Designing a minibinder against an acidic face of a bacterial DUF4276 domain-containing protein

An acidic protein surface is a difficult place to bind. Its carboxylates are already well solvated, so a partner must repay the cost of displacing water with well-placed polar interactions or with nonpolar packing. The target here, a bacterial DUF4276 domain-containing protein, poses this problem across helices and loops in which glutamates and aspartates surround a few hydrophobic side chains. All structures and binding effects described here are computed estimates and would need confirming by experiment.

The target sequence is: MKRLIIIVEGDTEEEFVNSILRPYFYSKGFYQIDCFKIKHSKGGMSKYRHLKKDILNIIYENNVVVSTLIDFYALPTDFPKFEDSKQIQNKSDRITFLENAIKKEVEESQNANFPNLIPYIQQHEFEALIFSSIKGIEELFEKSEANFKEIEKIIQAYPNPEDINDNPNTAPSKRLIQNIKGYNKVIDGVSIIEEIGLPEILNKCSRFRNWIEILEDALGE

The starting binder, a helical protein of 85 residues, is: SLTPKEEKLKRILRIGQRINRELPGIREEIEELMEKLLENPEISNEELKKEVEEFAKKYPEFNEFKDVFYRMMRHALKVFREILQ

In silico complex, binder last:
């Protein structure tokens, strides 16, 4: 039976894996779903070597699938092919290029192929997933606690929430803080996602859906 | 087996478990507060907020979570009252 290990950036991603992804994979018959935060990080990944070390510590385990869940904005400038990626105009293509670049860098450094290494970089921010539906916010917040009109406008403007603007002032997390009174990034993000449900997120977020499908295929062989 | 409302209540109270993981030093105190509030499901939102604010004064590390805890308990008590009917 294969084990999935997801190396995550921080507490929010760890909670998402434990509370959302693990139950989903359990429902598919995959019972060995683990995650841990990048070691030696202090508020994100400061250097590529820390992520690489964590990958190398686990990639040689028997029957393992190794993946990541890292925000694009958290990538250090020494990330493999980071400067080369700046030439790529399409954001999704640029991120795929970087995912392939880390896989190749690890493989070349070990003179080995790792079909069980599936790097994933979240386009923009993890909080983008919250904009898959108003349902989660409606369930947890009263009308006086959130600007529902503004949140609905954002959802309508981005049929795929992964496309929400990557400007630091208009990032998904900033939009949530601006429109939800007392928004707690650690607790509310995952709680809202849990109320939306993974099926709706998979329906709206094609990059995220493709990642989950690749993981399912790798776990099922 | 649980009814749909009981499953909903369980899901809402899981938010409290997430807060406990962030504040392990006062986990028992948070659980005692939750139990106290569930024993008085007819508590008004004003009184609930007062209880949460008083708890946050006693445990300053809870201040970061007081708004999410208030919202969670308000929702849980509403569902719990529906179950009791």
């Amino acid at each position: 039976m294969k084990r999935l290990i997801i190396i995550v950036e921080g507490d929010t991603e760890e909670e998402f894996v434990n509370s959302i992804l693990r139950p989903y994979f359990y429902s598919k018959g995959f019972y060995q779903i683990d995650c841990f935060k990048i070691k030696h990080s202090k508020g994100g990944m400061s250097k590529y070597r820390h992520l690489k070390k964590d990958i190398l510590n686990i990639i040689y385990e028997n029957n393992v699938v190794v993946s990541t869940l890292i925000d694009f904005y958290a990538l250090p400038t020494d990330f493999p092919k980071f400067e080369d990626s700046k030439q790529i105009q399409n954001k999704s293509d640029r991120i795929t290029f970087l995912e392939n670049a880390i896989k190749k860098e690890v493989e070349e450094s070990q003179n080995a192929n790792f079909p069980n290494l599936i790097p994933y970089i979240q386009q923009h921010e993890f909080e983008a997933l919250i904009f898959s539906s108003i349902k989660g916010i409606e369930e947890l917040f009263e009308k006086s606690e959130a600007n529902f009109k503004e949140i609905e406008k954002i959802i309508q403007a981005y049929p795929n929430p992964e496309d929400i603007n990557d400007n630091p002032n208009t990032a998904p997390s900033k939009r949530l803080i601006q429109n939800i009174k007392g928004y707690n990034k650690v607790i509310d993000g995952v709680s809202i996602i849990e109320e939306i449900g993974l099926p709706e997120i998979l329906n709206k977020c094609s990059r995220f859906r493709n990642w989950i499908e690749i993981l399912e295929d790798a776990l099922g062989e | 087996s649980l009814t749909p409302k009981e499953e909903k209540l369980k899901r809402i109270l899981r938010i409290g478990q997430r807060i406990n993981r962030e504040l392990p030093g006062i986990r028992e105190e948070i659980e005692e507060l939750m139990e106290k509030l569930l024993e008085n499901p007819e508590i008004s939102n004003e009184e609930l907020k007062k209880e949460v604010e008083e708890f946050a004064k006693k445990y300053p590390e809870f201040n970061e979570f007081k708004d999410v805890f208030y919202r969670m308990m308000r929702h849980a008590l509403k569902v719990f009252r529906e179950i009791l009917q």

Binder helix 1 lies against target E15, V186, I187, S191, E194 and E195, while helix 4 reaches from target N184 and I187 to E139, F141, E142, E145 and D188. Each trial mutates the reference, meaning the best design so far, and is compared with it. Mutations always refer to the binder.

Trial 1 combines R18K, F65A and R74Q and is predicted to impair binding severely. In the reference, R18 forms salt bridges with target E15 and E194, F65 rests on target N184 and I187, and R74 pairs with target E142 and E145. The variant cannot be placed reliably on the target, so the costs of a shorter cation, a lost ring and a lost charge cannot be separated.

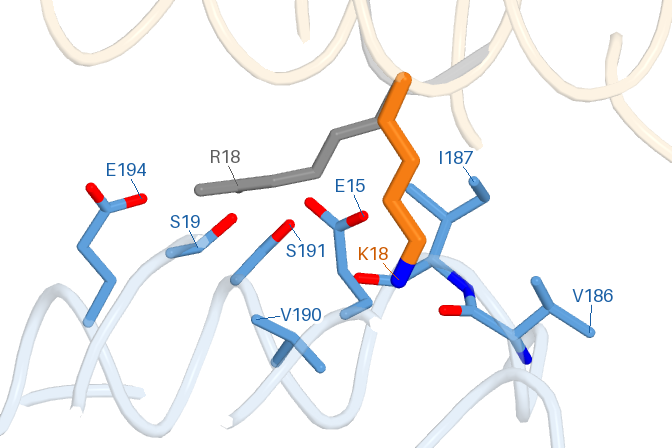
R18K near target E15, S191 and E194, with the variant laid onto the earlier pose, the old side chain in gray, the new one in orange and target residues in blue. Dashes in these pictures mark polar contacts in a single prediction; a bond that most other predictions lack is treated as absent in the text.

In trial 2, R11A and R14K together are predicted to impair binding. The arginines on helix 1 engage target E194 and, for R11, E195, but neither replacement holds a steady contact. Since lysine keeps the charge, reach or hydrogen-bond geometry may also matter.

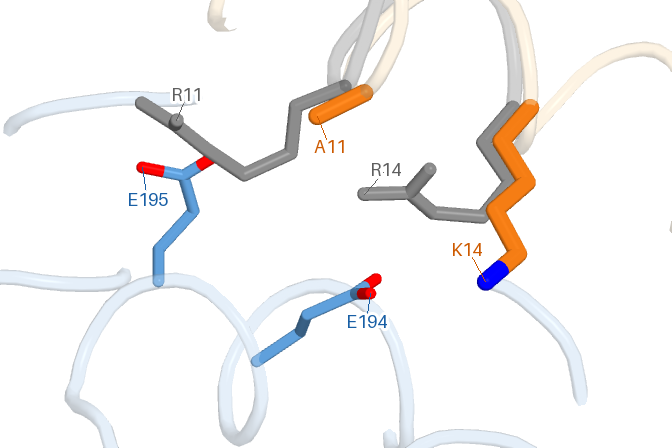
R11A and R14K beside target E194 and E195.

Trial 3 introduces I15V, E64K and R71K, with a large predicted impairment of binding. V15 only grazes the target, and K64 loses a backbone hydrogen bond to target N184. K71 still lies against target F141 but gives up the arginine's packing on E145 and salt bridge to D188. The losses span both helices, and no single cause stands out.

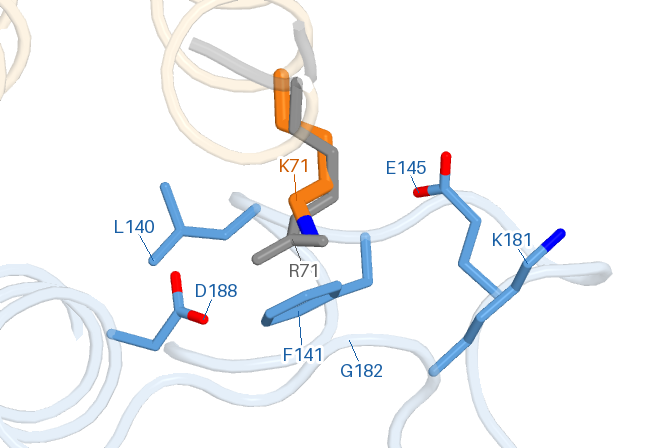
R71K among target F141, E145 and D188.

The pair E64T and R74K, in trial 4, is predicted to impair binding. T64 preserves the backbone hydrogen bond to target N184, whereas K74 keeps target E145 and loses E142, and neighboring binder H75 leaves target E139. Position 74 is the likelier cause, as a guanidinium can span carboxylates more readily than an ammonium group.

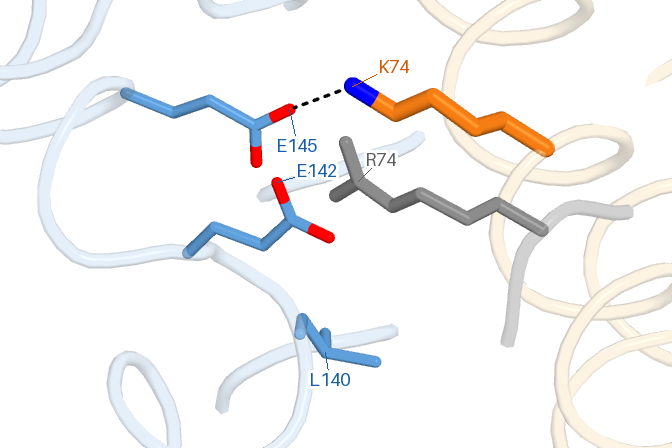
R74K with target L140, E142 and E145.

Trial 5 brings R21K, E22Q and F65Y, which are predicted to improve binding. K21 retains the salt bridge to target E15, Q22 still packs against target V186, and Y65 covers target N184 and I187 as phenylalanine does. Removing a negative charge near an acidic surface may help, but these unchanged contacts do not explain the gain. The variant becomes the reference.

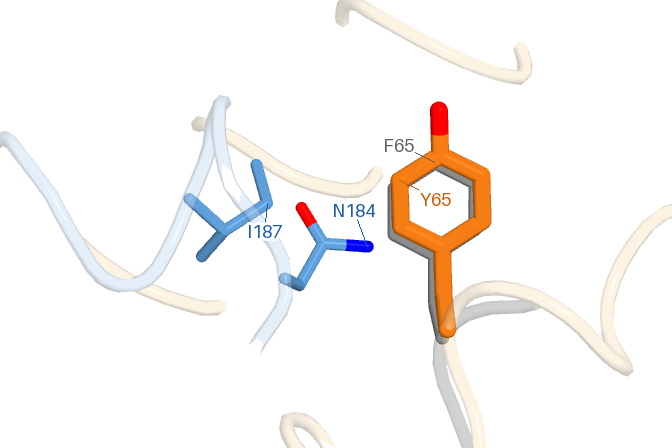
F65Y against target N184 and I187.

With I15R and the reversion Q22E, trial 6 is predicted to improve binding. Where isoleucine simply rests on target S191, R15 forms salt bridges with target E15 and E194, hydrogen-bonds to S19 and S191, and packs against E15 and V190. E22 makes no steady contact, so the arginine is the probable source of the gain, though it is not tested alone.

Both mutations are carried into the new reference, which sits differently on the target. Binder K8 moves from target E139 to E195, R11 pairs with target E194, R14 with target E15, and R18 with target D11.

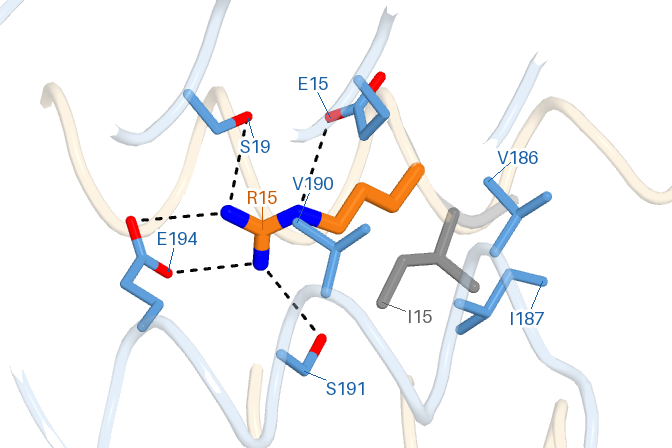
I15R among target E15, S19, V190, S191 and E194, with the old binder laid onto the new pose.

For R11Q with R74M, in trial 7, the prediction is strongly impaired binding. Q11 loses the salt bridge to target E194. M74 still packs against target E142, but cannot replace the arginine's salt bridges to E142 and E145 or its hydrogen bond to the L140 backbone. Packing alone seems a poor substitute for these polar interactions.

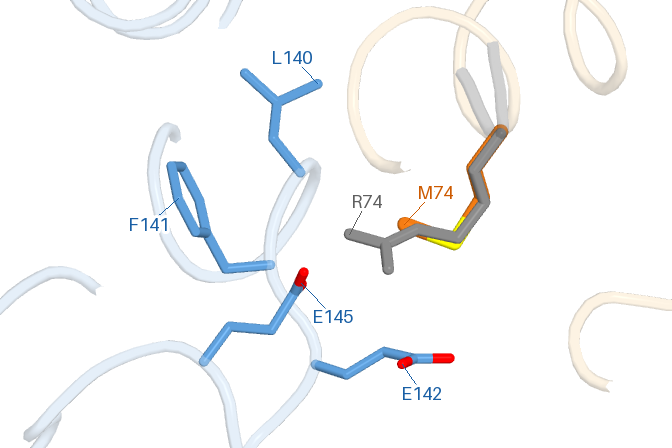
R74M near target L140, E142 and E145.

Trial 8 makes P4E, K10I and R18L, and predicted binding is essentially unchanged. Positions 4 and 10 have no steady target contact before or after. L18 keeps the packing on target V186 while losing the salt bridge to D11, which suggests that this ion pair is dispensable. The reference is retained.

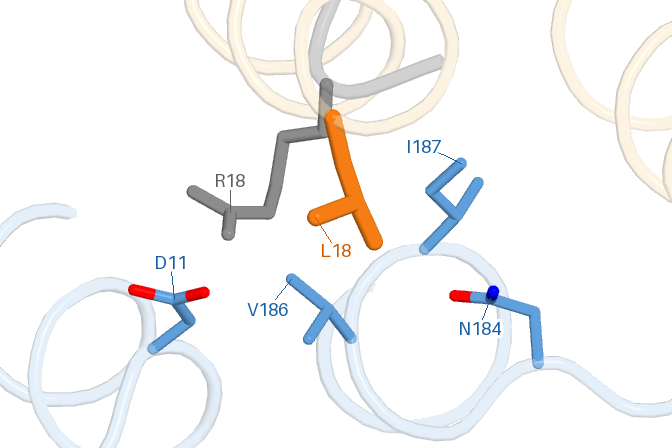
R18L between target D11 and V186.

K8E, R15Q and D67S, tested in trial 9, are predicted to impair binding greatly. E8 trades a salt bridge with target E195 for likely repulsion near target E139. Q15 hydrogen-bonds to target E194 and E195 but cannot form ion pairs, S67 leaves target K181, and the binder shifts. Making helix 1 less positive plausibly works against this acidic face.

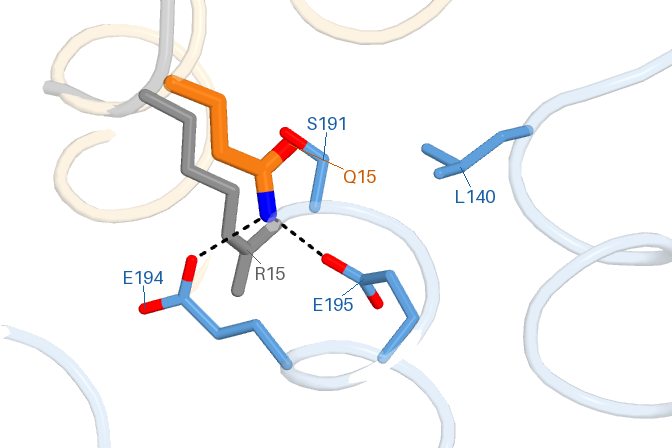
R15Q near target S191, E194 and E195, with the old binder laid onto the new pose.

Trial 10 joins R15I, V68R and Y70K and is predicted to impair binding sharply. I15 packs on target E15 and I187 without the arginine's polar network. R68 keeps valine's neighbors, target N184 and I187, but puts a charge beside a hydrophobic side chain. K70 exchanges a hydrogen bond to target E142 for a salt bridge to E145. Cations added elsewhere do not appear to make up for the losses.

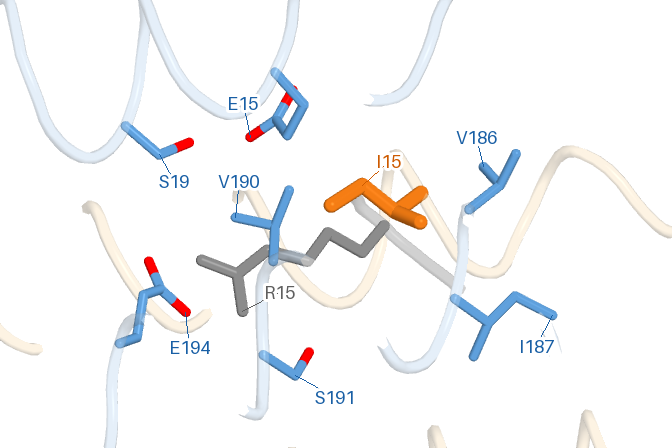
R15I among target E15, I187, S191 and E194.

In trial 11, R15K and M72F are predicted to impair binding substantially. K15 retains target S191 and E194 but loses E15, S19 and V190, and binder R14 also lets go of target E15 and S19. Charge alone therefore seems insufficient at position 15, although F72 may share the blame, since it only brushes target I187, which methionine packs against.

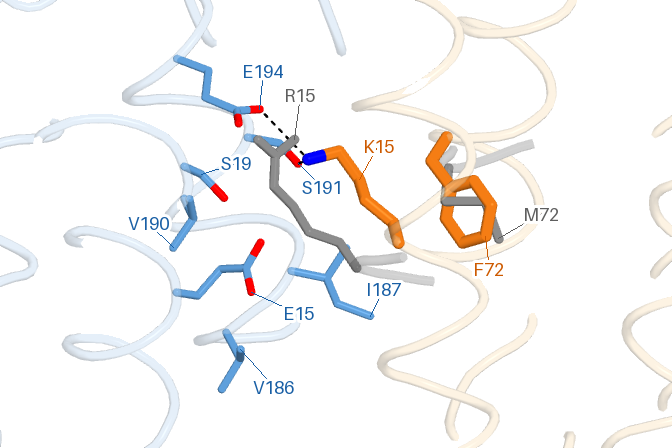
R15K and M72F with target E15, S19, I187, S191 and E194.

Trial 12 pairs V68I with R74K, and the predicted impairment is large. I68 meets target N184 and I187 just as valine does. K74 keeps the salt bridges to target E142 and E145 but loses the packing on E142 and the hydrogen bond to the L140 backbone. Either those arginine contacts matter, or the extra carbon at position 68 fits poorly, or both.

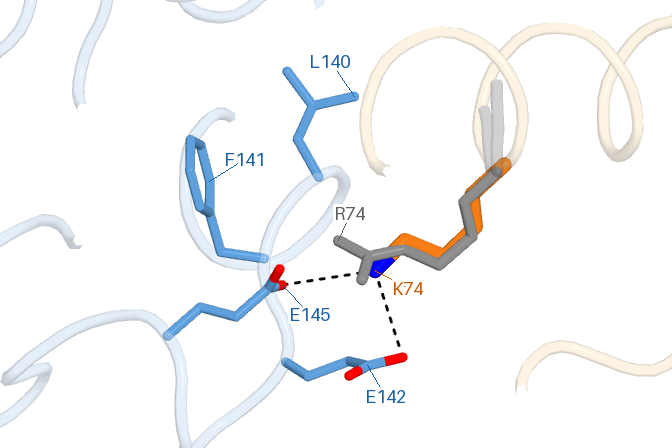
R74K beside target L140, F141, E142 and E145.

L37F and Y65F leave predicted binding about the same in trial 13, and neither is kept. Position 37, on helix 2, has no steady target contact, and either ring at position 65 only skims target N184. The tyrosine hydroxyl seems to contribute little in this pose.

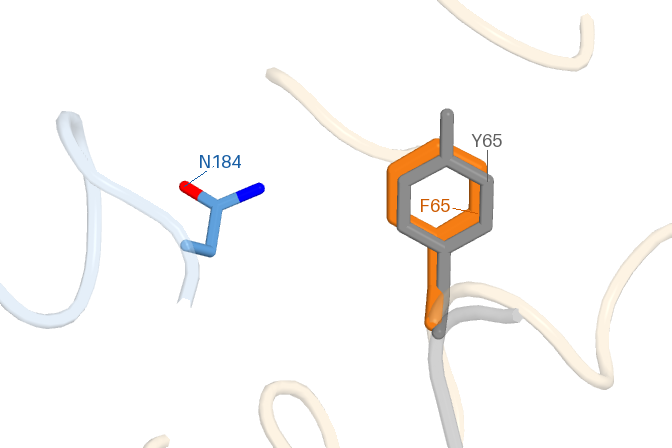
Y65F next to target N184.

Trial 14, with R15N, Y70M and K78L, is predicted to impair binding severely. The short, neutral N15 holds target S191 and rests on I187, but has no bridge to E15 or E194. M70 loses target E142, L78 loses the salt bridge to target E139, and the binder shifts. Polar anchors thus disappear from both helices at once.

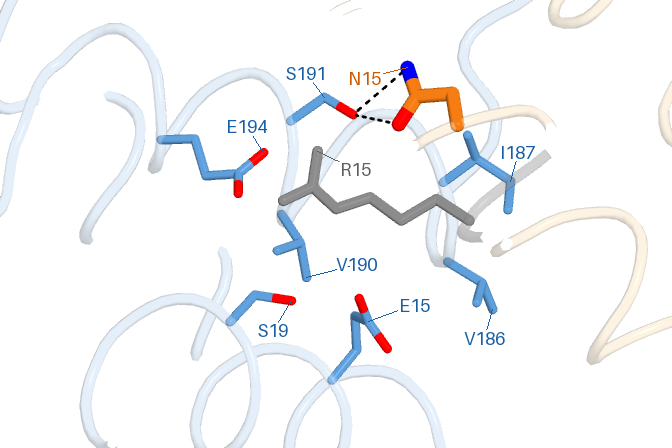
R15N among target E15, I187, S191 and E194.

A large impairment is predicted for K8A, Y70F and H75S in trial 15. A8 cannot pair with target E195, F70 lacks the hydroxyl for bonding to target E142, and the small S75 no longer rests on target L140. The pose changes although R15 and R74 remain, suggesting that some of these peripheral contacts help to position the binder.

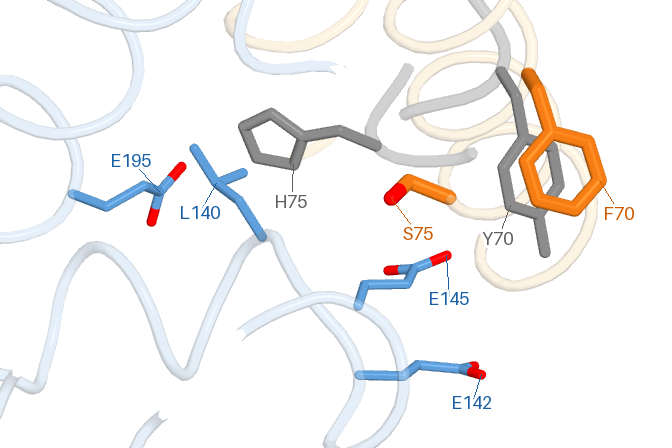
Y70F and H75S near target L140, E142 and E145.

Trial 16 alters helix 4 with D67T, Y70H and R74A, which are predicted to impair binding heavily. T67 leaves target K181, and neither H70 nor A74 makes a steady contact. Because Y70 and R74 both hold target E142, releasing that loop is a plausible cause.

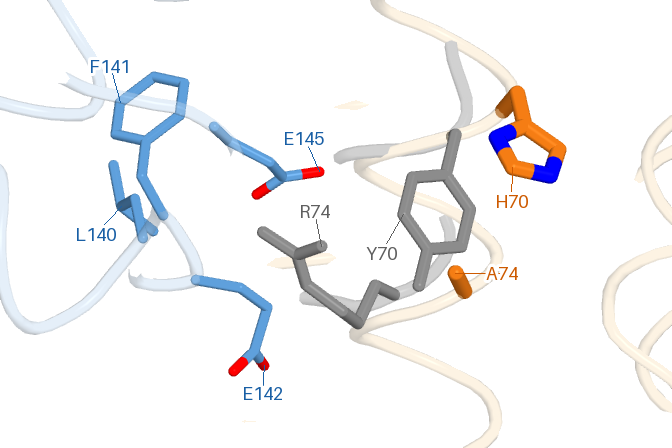
R74A and Y70H opposite target L140, E142 and E145.

In trial 17, D67N, V68I and H75L are predicted to impair binding markedly. N67 loses target K181, while I68 stays on target N184 and I187, and L75 on target L140. The binder nevertheless shifts, and K8 and R11 change partners. These modest local differences leave the size of the effect unexplained, although V68I also occurs in trial 12.

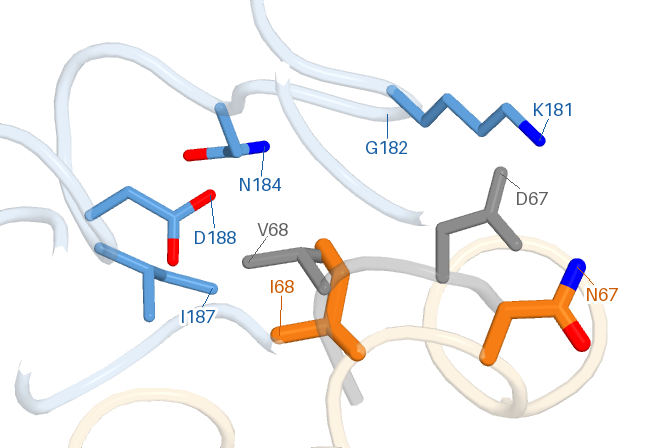
V68I and D67N with target K181, N184 and I187.

R11I and D67E, in trial 18, are predicted to impair binding greatly. I11 only grazes target E194, with which arginine forms a salt bridge, and binder R14 loses target E15 and S19. E67 keeps the aspartate's charge but not its contact with target K181. R11 may help to hold helix 1 in register, though either mutation could be responsible.

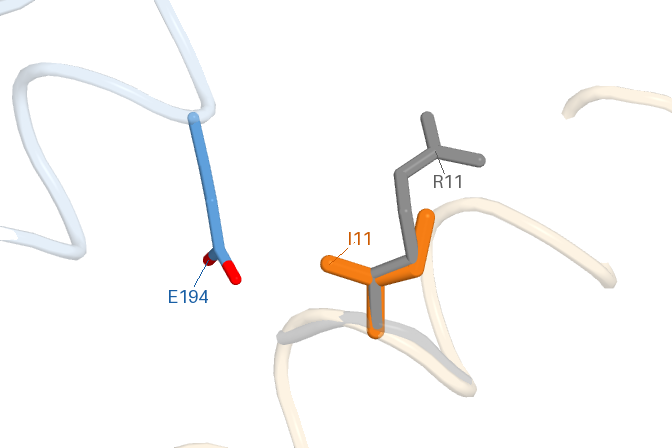
R11I beside target E194, with the old binder laid onto the new pose.

The best design overall is that of trial 6, which differs from the start by I15R, R21K and F65Y and is predicted to bind far better, with a confidently modelled interface.

Its sequence is: SLTPKEEKLKRILRRGQRINKELPGIREEIEELMEKLLENPEISNEELKKEVEEFAKKYPEFNEYKDVFYRMMRHALKVFREILQ

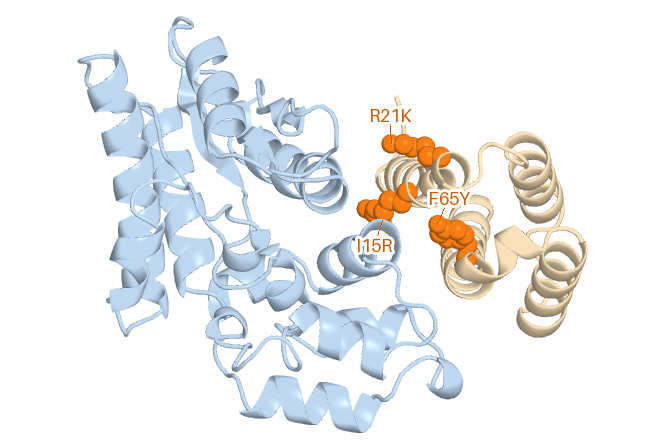
The final complex, with the target in pale blue, the binder in pale orange and side chains that differ from the start as orange spheres.

The predictions favor a binder that meets this target's acidic patches with arginine, with the caveat that every trial changes several residues together. On helix 1, R15 reaches target E15, S19, S191 and E194, supported by R11, R14 and K8. On helix 4, R74 holds target E142, E145 and the L140 backbone, and R71 reaches target D188. Around them, the models favor Y70 for hydrogen bonding to target E142, D67 against target K181, H75 on target L140 and K78 opposite target E139, while the nonpolar I19, V68 and M72 cover target I187. Binder positions 4, 10, 18, 37 and 65 appear more tolerant. The changes to avoid, on these predictions, are neutral residues in place of R11, R15 or R74, lysine in place of R15, R71 or R74, an acid at position 8, and bulkier side chains at positions 68 and 72.